# Nanobody replacements against a RelE/ParE family toxin

The target is a type II toxin-antitoxin system RelE/ParE family toxin from Trichonephila.

Target sequence: MNQERLFYRVTQEKSVVKSLKKVPKMYSPAIQELMCHLEVDPLNASQKSLSGVHNGYIKRIGDWRIIYIVDPKNRTVNLVKMEQRKNVYK

Starting nanobody, numbered sequentially along the chain: QVQLQESGGGLEQAGDSLRLSCAASGLTVYTNAMGWFRQAPGKEREFVAYIYPGSSRTYYTNSVKGRFTISRDNAKNTVYLQMNSLKPEDTAVYYCARISSDSGFGGYRGKRYWGQGTQVTVSS

Backbone model:
């Protein structure tokens, strides 16, 4: 059995890669925990669903939130957006 | 070279307790996400539990919550799975693993590694 198919493949949009470089080091442990969780059980990694998006989720880490979409059929998770709450215009 | 060696499996009766050990060499269990998986006959290997790198935080699949506890001993470079209130459906080969993505995301990267497995059999 190919052991790699037990894990989800986590991918990320270019904007998420850029946003991750801006995140303060104090949040690195929480980000690592999320990444580990997404690889083994992504449908249960967050309690908050993204409205109107099947298998879309929001995870908050401090002032940041990460939006991702899970594809159980292909066993992938795509991080589509990462933003700091102060950038949200009220 | 990374090696993970499970031990402690055996034949138990329902309701018994058993502790599995995973001795690691070639990696440090404290700085890696380590976990347990199991495979029952004729079934796919499934996630059981893991322990986060650099902390005591843990995560469990629903069927084992409250009965199983994952832990580590950094001095012995060993990960444990304490299994209490065993049930026949816990019968499986249990595998220790390093749960790391090869994607390199979040500074958390490396190959995934597996042990050879240890058999746990629980009879009624």
């Amino acid at each position: 059995m190919n052991q790699e198919r037990l894990f989800y493949r986590v991918t990320q949009e270019k904007s998420v890669v850029k946003s991750l470089k801006k995140v303060p080091k104090m949040y690195s442990p929480a980000i690592q925990e999320l990444m580990c969780h997404l690889e083994v059980d992504p449908l249960n990694a967050s309690q908050k669903s993204l409205s109107g998006v099947h298998n879309g989720y929001i995870k908050r880490i401090g002032d940041w939130r990460i939006i991702y979409i899970v594809d159980p059929k292909n066993r992938t998770v795509n991080l589509v957006k990462m933003e700091q709450r102060k950038n949200v215009y009220k | 070279q990374v090696q993970l060696q499970e031990s402690g499996g055996g034949l138990e009766q329902a309701g018994d307790s058993l502790r599995l050990s995973c001795a690691a060499s070639g990696l440090t269990v404290y700085t890696n996400a380590m976990g347990w998986f199991r495979q029952a006959p004729g079934k796919e290997r499934e996630f059981v539990a893991y322990i986060y790198p650099g902390s005591s935080r843990t995560y469990y699949t629903n069927s084992v919550k409250g009965r199983f506890t994952i832990s580590r001993d950094n001095a012995k470079n060993t990960v444990y799975l304490q299994m209490n209130s065993l049930k026949p459906e816990d019968t499986a080969v249990y595998y220790c693993a390093r749960i790391s993505s090869d994607s390199g995301f979040g500074g958390y990267r490396g190959k995934r590694y597996w042990g050879q497995g240890t058999q746990v059999t629980v009879s009624s």

All structures and outcomes here are model predictions, not experimental results.

## Y50L

In the binder's CDR2, Y50 lies against target H37 and V40 and hydrogen-bonds to the H37 backbone. With Y50L, the predicted hold on the target is tighter, and this mutant becomes the parent, the design on which further replacements build. Leucine trades those contacts for one with target C36, so a compact hydrophobic side chain may fit this helix better.

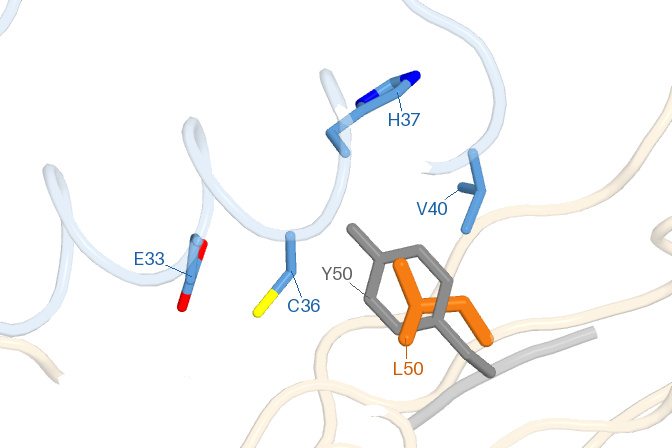
Y50L with target E33, C36, H37 and V40, showing the old side chain in gray, the new one in orange and target residues in blue. Only one of the repeated predictions is pictured each time, with dashes for its possible hydrogen bonds; the discussion ignores those that don't recur across predictions.

## R57M

Binder R57, in CDR2, rests on target E33 and forms a salt bridge with it. R57M weakens predicted binding relative to the parent and is dropped. Methionine still touches E33 but cannot pair with its charge, the likely cause. Binder R45 also loses contact with target Q3.

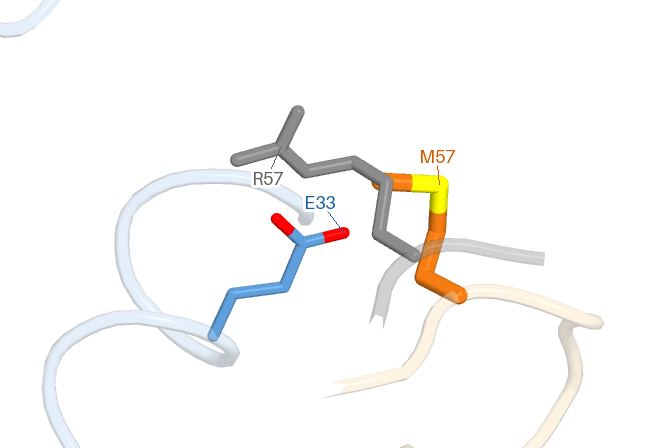
R57M beside target E33.

## S55R+S100Y+R109H

All three original residues only graze the target: S55 in CDR2 at E33, and in CDR3, S100 at E39 and R109 at M35 and E39. Together the replacements weaken modelled binding, so the parent stays. R55 brushes target P29 and E33, Y100 brushes C36 and E39, and H109 has no stable contact. No single replacement can be blamed.

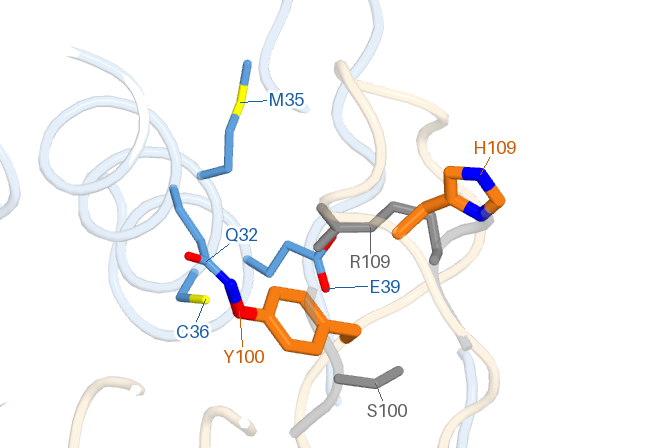
S100Y and R109H with target Q32, M35, C36 and E39.

## R112M

R112, in CDR3, forms salt bridges with target E4 and E39 and leans on F7. The predicted change in binding for R112M is essentially none, and the parent is kept. Methionine retains the F7 contact, while both salt bridges disappear and binder R45 leaves target Q3. Nonpolar contact with F7 may supply much of this position's value.

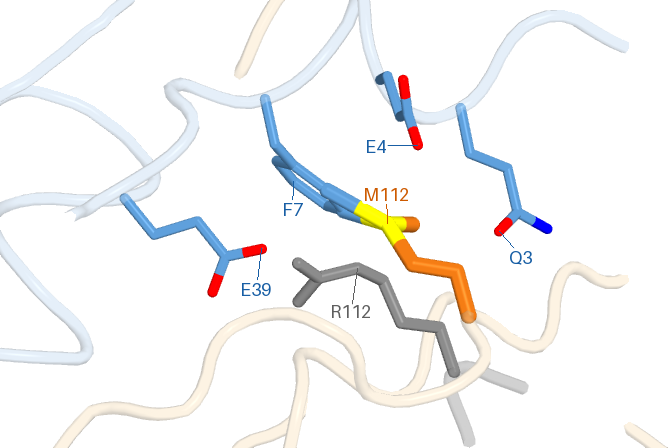
R112M with target Q3, E4, F7 and E39.

## Y52E

The ring of Y52, in CDR2, sits against target E33 and C36. On this prediction, Y52E would make binding much weaker, and it is discarded. The mutant cannot be placed on the target with confidence, so its contacts are unknown. Removing the ring and putting a negative charge near target E33 are both plausible causes.

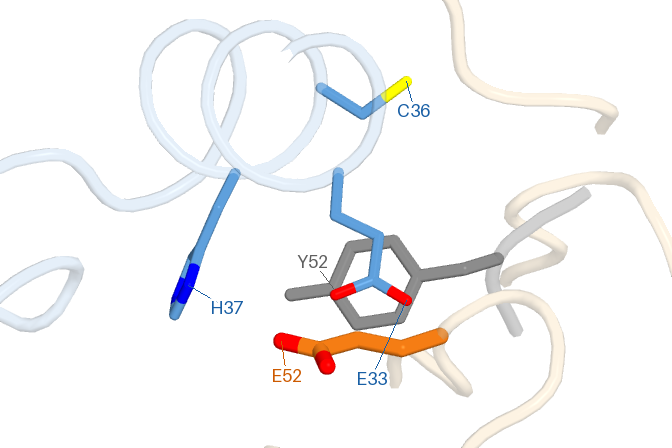
Y52E with target E33, C36 and H37.

## Y59H

Y59, in CDR2, contacts target H37 and D41 and hydrogen-bonds to D41. With Y59H, the computed hold is neither clearly tighter nor looser, so tyrosine stays. Histidine keeps these contacts and adds a hydrogen bond to H37, while binder F47 reaches target D41. Either polar ring seems to serve.

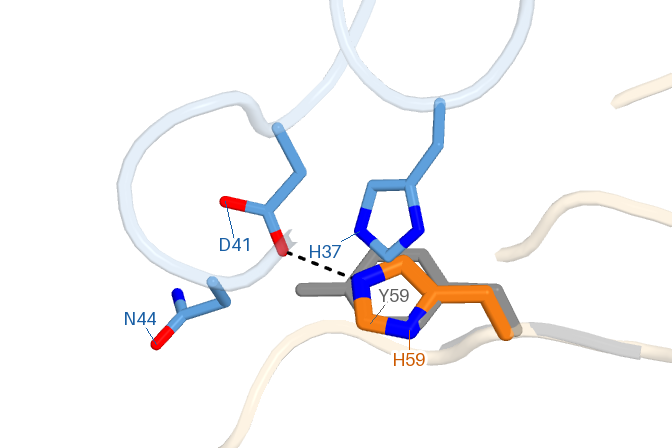
Y59H with target H37, D41 and N44.

## D102V

D102, in CDR3, makes only glancing contact with target Q32. Predicted binding improves with D102V, and the mutant becomes the parent. Valine also just skims Q32, although binder R112 now lies against target E4. The local contacts do not explain the gain, but shedding a negative charge near an acidic target surface may help.

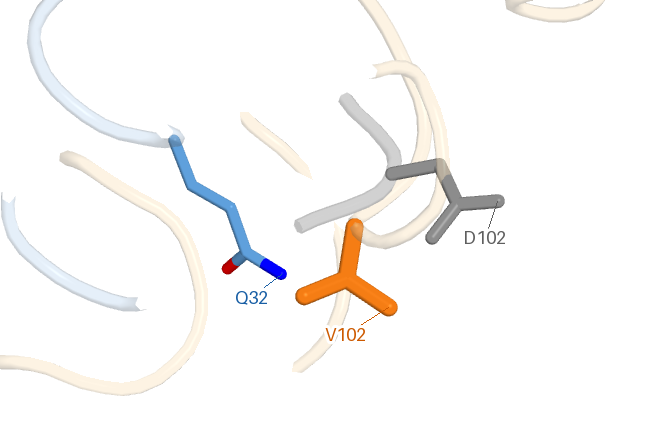
D102V beside target Q32.

## S101L

S101, in CDR3, hydrogen-bonds to target E39 in the starting design but has no lasting contact in the parent. S101L greatly weakens predicted binding and is dropped. Leucine finds no steady partner either, and binder R109 loses contact with target E39. That hardly explains so large a loss; the extra bulk may disturb the loop's shape.

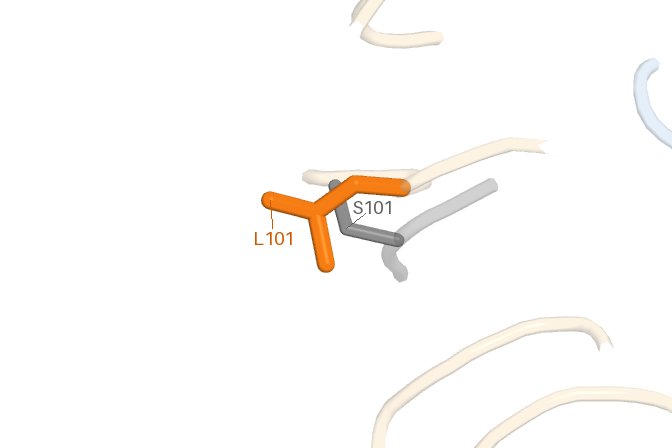
S101L, with no target residue near enough to draw.

## Y108H

Y108, in CDR3, touches target C36 in the starting design but nothing consistently in the parent. For Y108H, the computed change in binding is a decrease, and the parent stands. Histidine likewise makes no stable contact, and binder R112 no longer rests against target E4. The effect is probably indirect, perhaps through poorer support of the loop by a smaller, more polar ring.

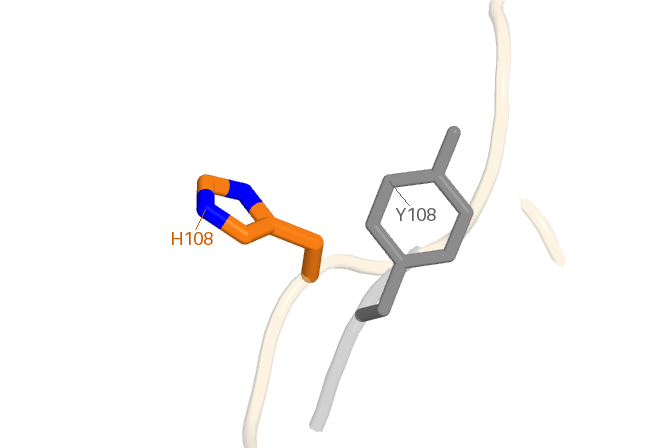
Y108H, with no target residue within drawing range.

## R57Y

Binder R57 still lies along target E33 and pairs with its charge. R57Y is expected to make binding much weaker and is not kept. Tyrosine touches E33 without a salt bridge, as methionine does, which again suggests that the charge matters. The rigid ring may fit poorly too, though the contacts do not show why this loss is larger.

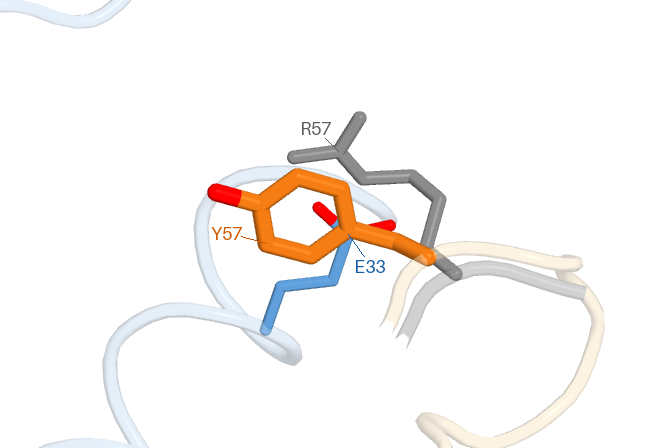
R57Y beside target E33.

## S103D

S103, in CDR3, has no persistent contact with the target. S103D loosens the predicted hold, so serine stays. Aspartate gains no partner, and contacts fade elsewhere: binder F37 with target L6, binder R109 with target E39, and binder R112 with target E4. Added negative charge may be unwelcome in this loop, consistent with D102V.

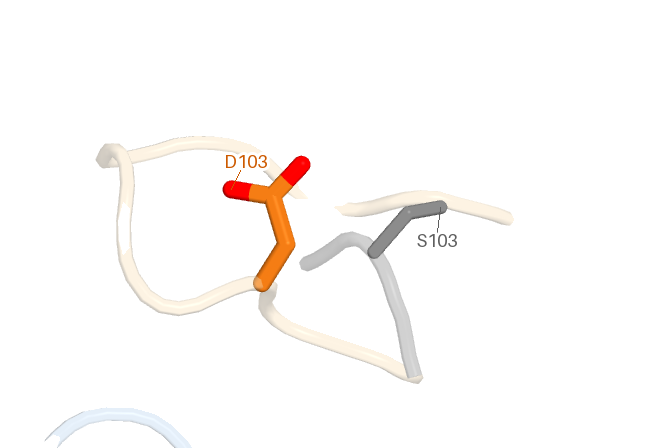
S103D, with no target residue close enough to show.

## G106T

G106, in CDR3, lightly brushes target Q12. With G106T, modelled binding is about unchanged relative to the parent, which is retained. Threonine touches Q12 just as lightly, and binder R109 gains contact with target M35. There appears to be room for a small side chain, but little benefit.

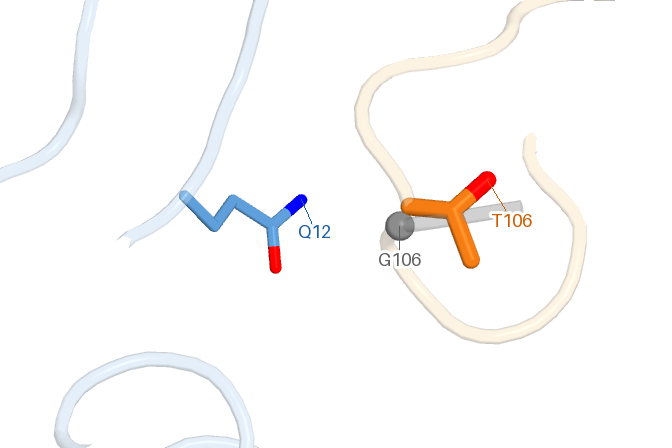
G106T beside target Q12.

## R112L

In this parent, binder R112 lies against target E4 and F7 and forms salt bridges with E4 and E39. R112L weakens computed binding and is dropped. Leucine keeps only F7. Binder E44 also loses its salt bridge to target R5, and binder R45 and R109 leave target Q3 and E39, respectively. Since methionine is tolerated in an earlier parent, charge alone is an unlikely explanation; leucine's branched shape or the changed parent may matter.

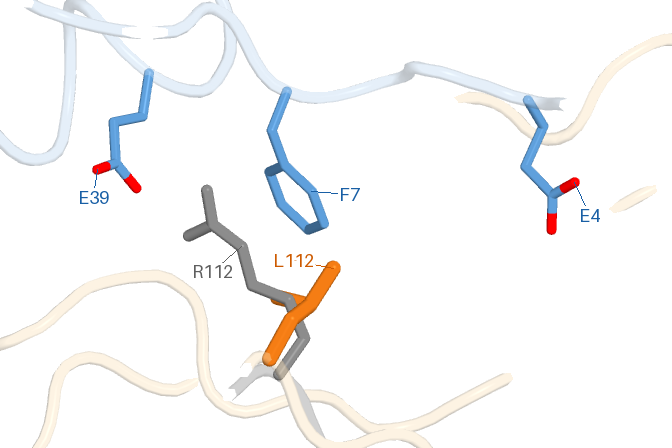
R112L with target E4, F7 and E39.

## Y52F+R57S+V102Y

Binder Y52 contacts target E33 and C36 and here hydrogen-bonds to H37. Binder R57 pairs with target E33, and binder V102 grazes target Q32. The prediction for this mutant is a decrease in binding, so the parent stays. F52 keeps the ring contacts without the hydrogen bond, S57 hydrogen-bonds to E33, and Y102 has no steady partner. The lost salt bridge is a reasonable suspect, but it is not isolated here.

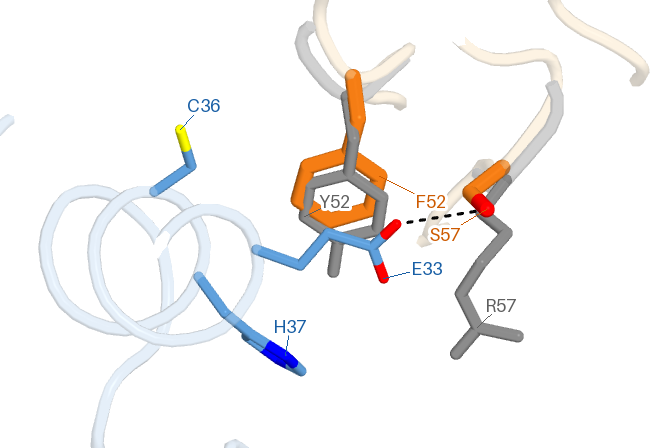
Y52F and R57S with target E33, C36 and H37.

## Y52F+S100G+Y108F

Binder Y52 engages target E33, C36 and H37, binder S100 hydrogen-bonds to target E39, and binder Y108 has no stable contact. On this prediction, the replacements would make binding much stronger, and the mutant becomes the parent.

The binder shifts on the target. F52 lies against target E33, C36 and H37, while G100 gives up the E39 bond. F108 settles onto target C36, E39 and V40, with a backbone hydrogen bond to E39. Binder F47 gains target D41, and binder Y59 gains V40 and moves its hydrogen bond to the D41 backbone. Binder L50 and I99 release target C36 and V40, respectively. Glycine may let CDR3 bend so that the less polar ring at 108 can be buried, but the credit belongs to the combination.

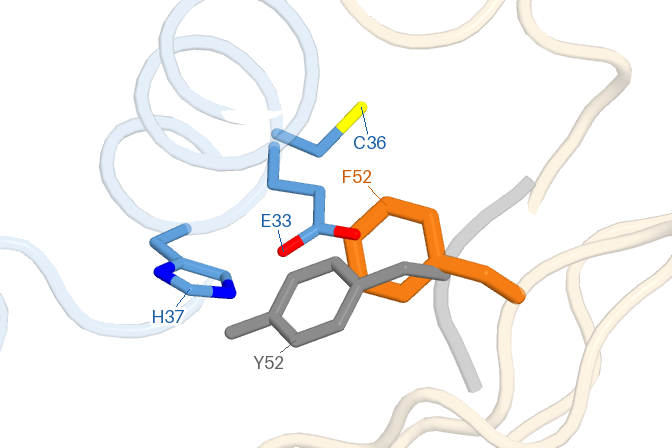
Y52F with target E33, C36 and H37.

## V102D+F105L+F108Y

In the parent's CDR3, V102 now rests on target Q32 and C36. F105 contacts target L20, S28, I31 and Q32, with a backbone hydrogen bond to Q12, and F108 covers target C36, E39 and V40. With these replacements the predicted hold is far looser, and the parent is kept.

The binder shifts again. D102 has no lasting contact, L105 meets target Q12, L20 and M35, and Y108 sits on target Q32 and C36. Binder A33, L50 and P53 gain target C36, but binder E44, F47 and F52 lose target R5, D41 and H37, respectively. A more polar loop with a smaller residue at 105 probably fits less well, though the effects cannot be separated.

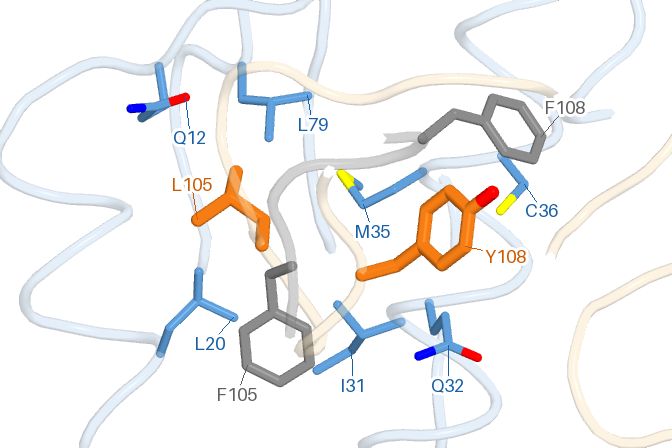
F105L and F108Y with target Q12, L20, I31, Q32, M35 and C36.

## Y50L+Y52F+S100G+D102V+Y108F

The best design overall carries these replacements. It is predicted to bind far better than the starting nanobody, with a confidently modelled interface.

Final sequence: QVQLQESGGGLEQAGDSLRLSCAASGLTVYTNAMGWFRQAPGKEREFVALIFPGSSRTYYTNSVKGRFTISRDNAKNTVYLQMNSLKPEDTAVYYCARIGSVSGFGGFRGKRYWGQGTQVTVSS

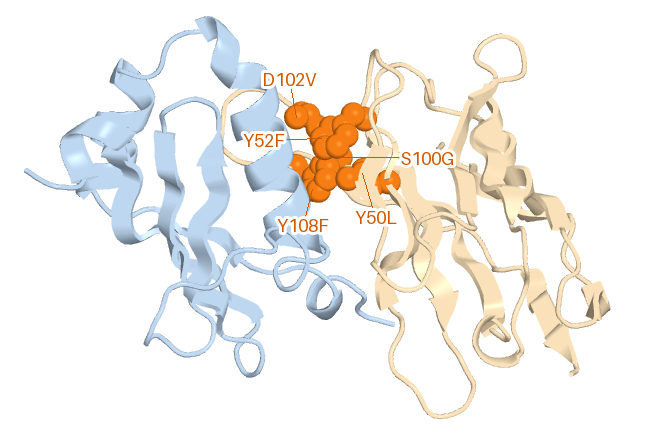
The whole final complex, with the target in pale blue, the binder in pale orange and side chains that differ from the start as orange spheres.

## What this target wants from a binder

The predictions favor nonpolar side chains along the target helix from Q32 to V40. Binder F52, V102 and F108 surround target C36, and binder F105 extends the interface to target L20 and I31. Leucine is favored over tyrosine at binder position 50, while F52, G100 and F108 are supported only as a set. On a second patch, binder F37, R45, I99, R112 and W114 together cover target L6 and F7.

Around these patches, the predictions favor partners for the target's acidic residues. The clearest is binder R57, paired with target E33. Binder position 59 accepts tyrosine or histidine beside target D41, and position 112 does best with a long, flexible side chain, arginine or methionine.

In the binder, the predictions argue against acidic residues at 52, 102 and 103, uncharged residues at 57, leucine at 101 or 112, and histidine at 108. They also favor caution in CDR3, where even a residue with no steady target contact can be costly to replace.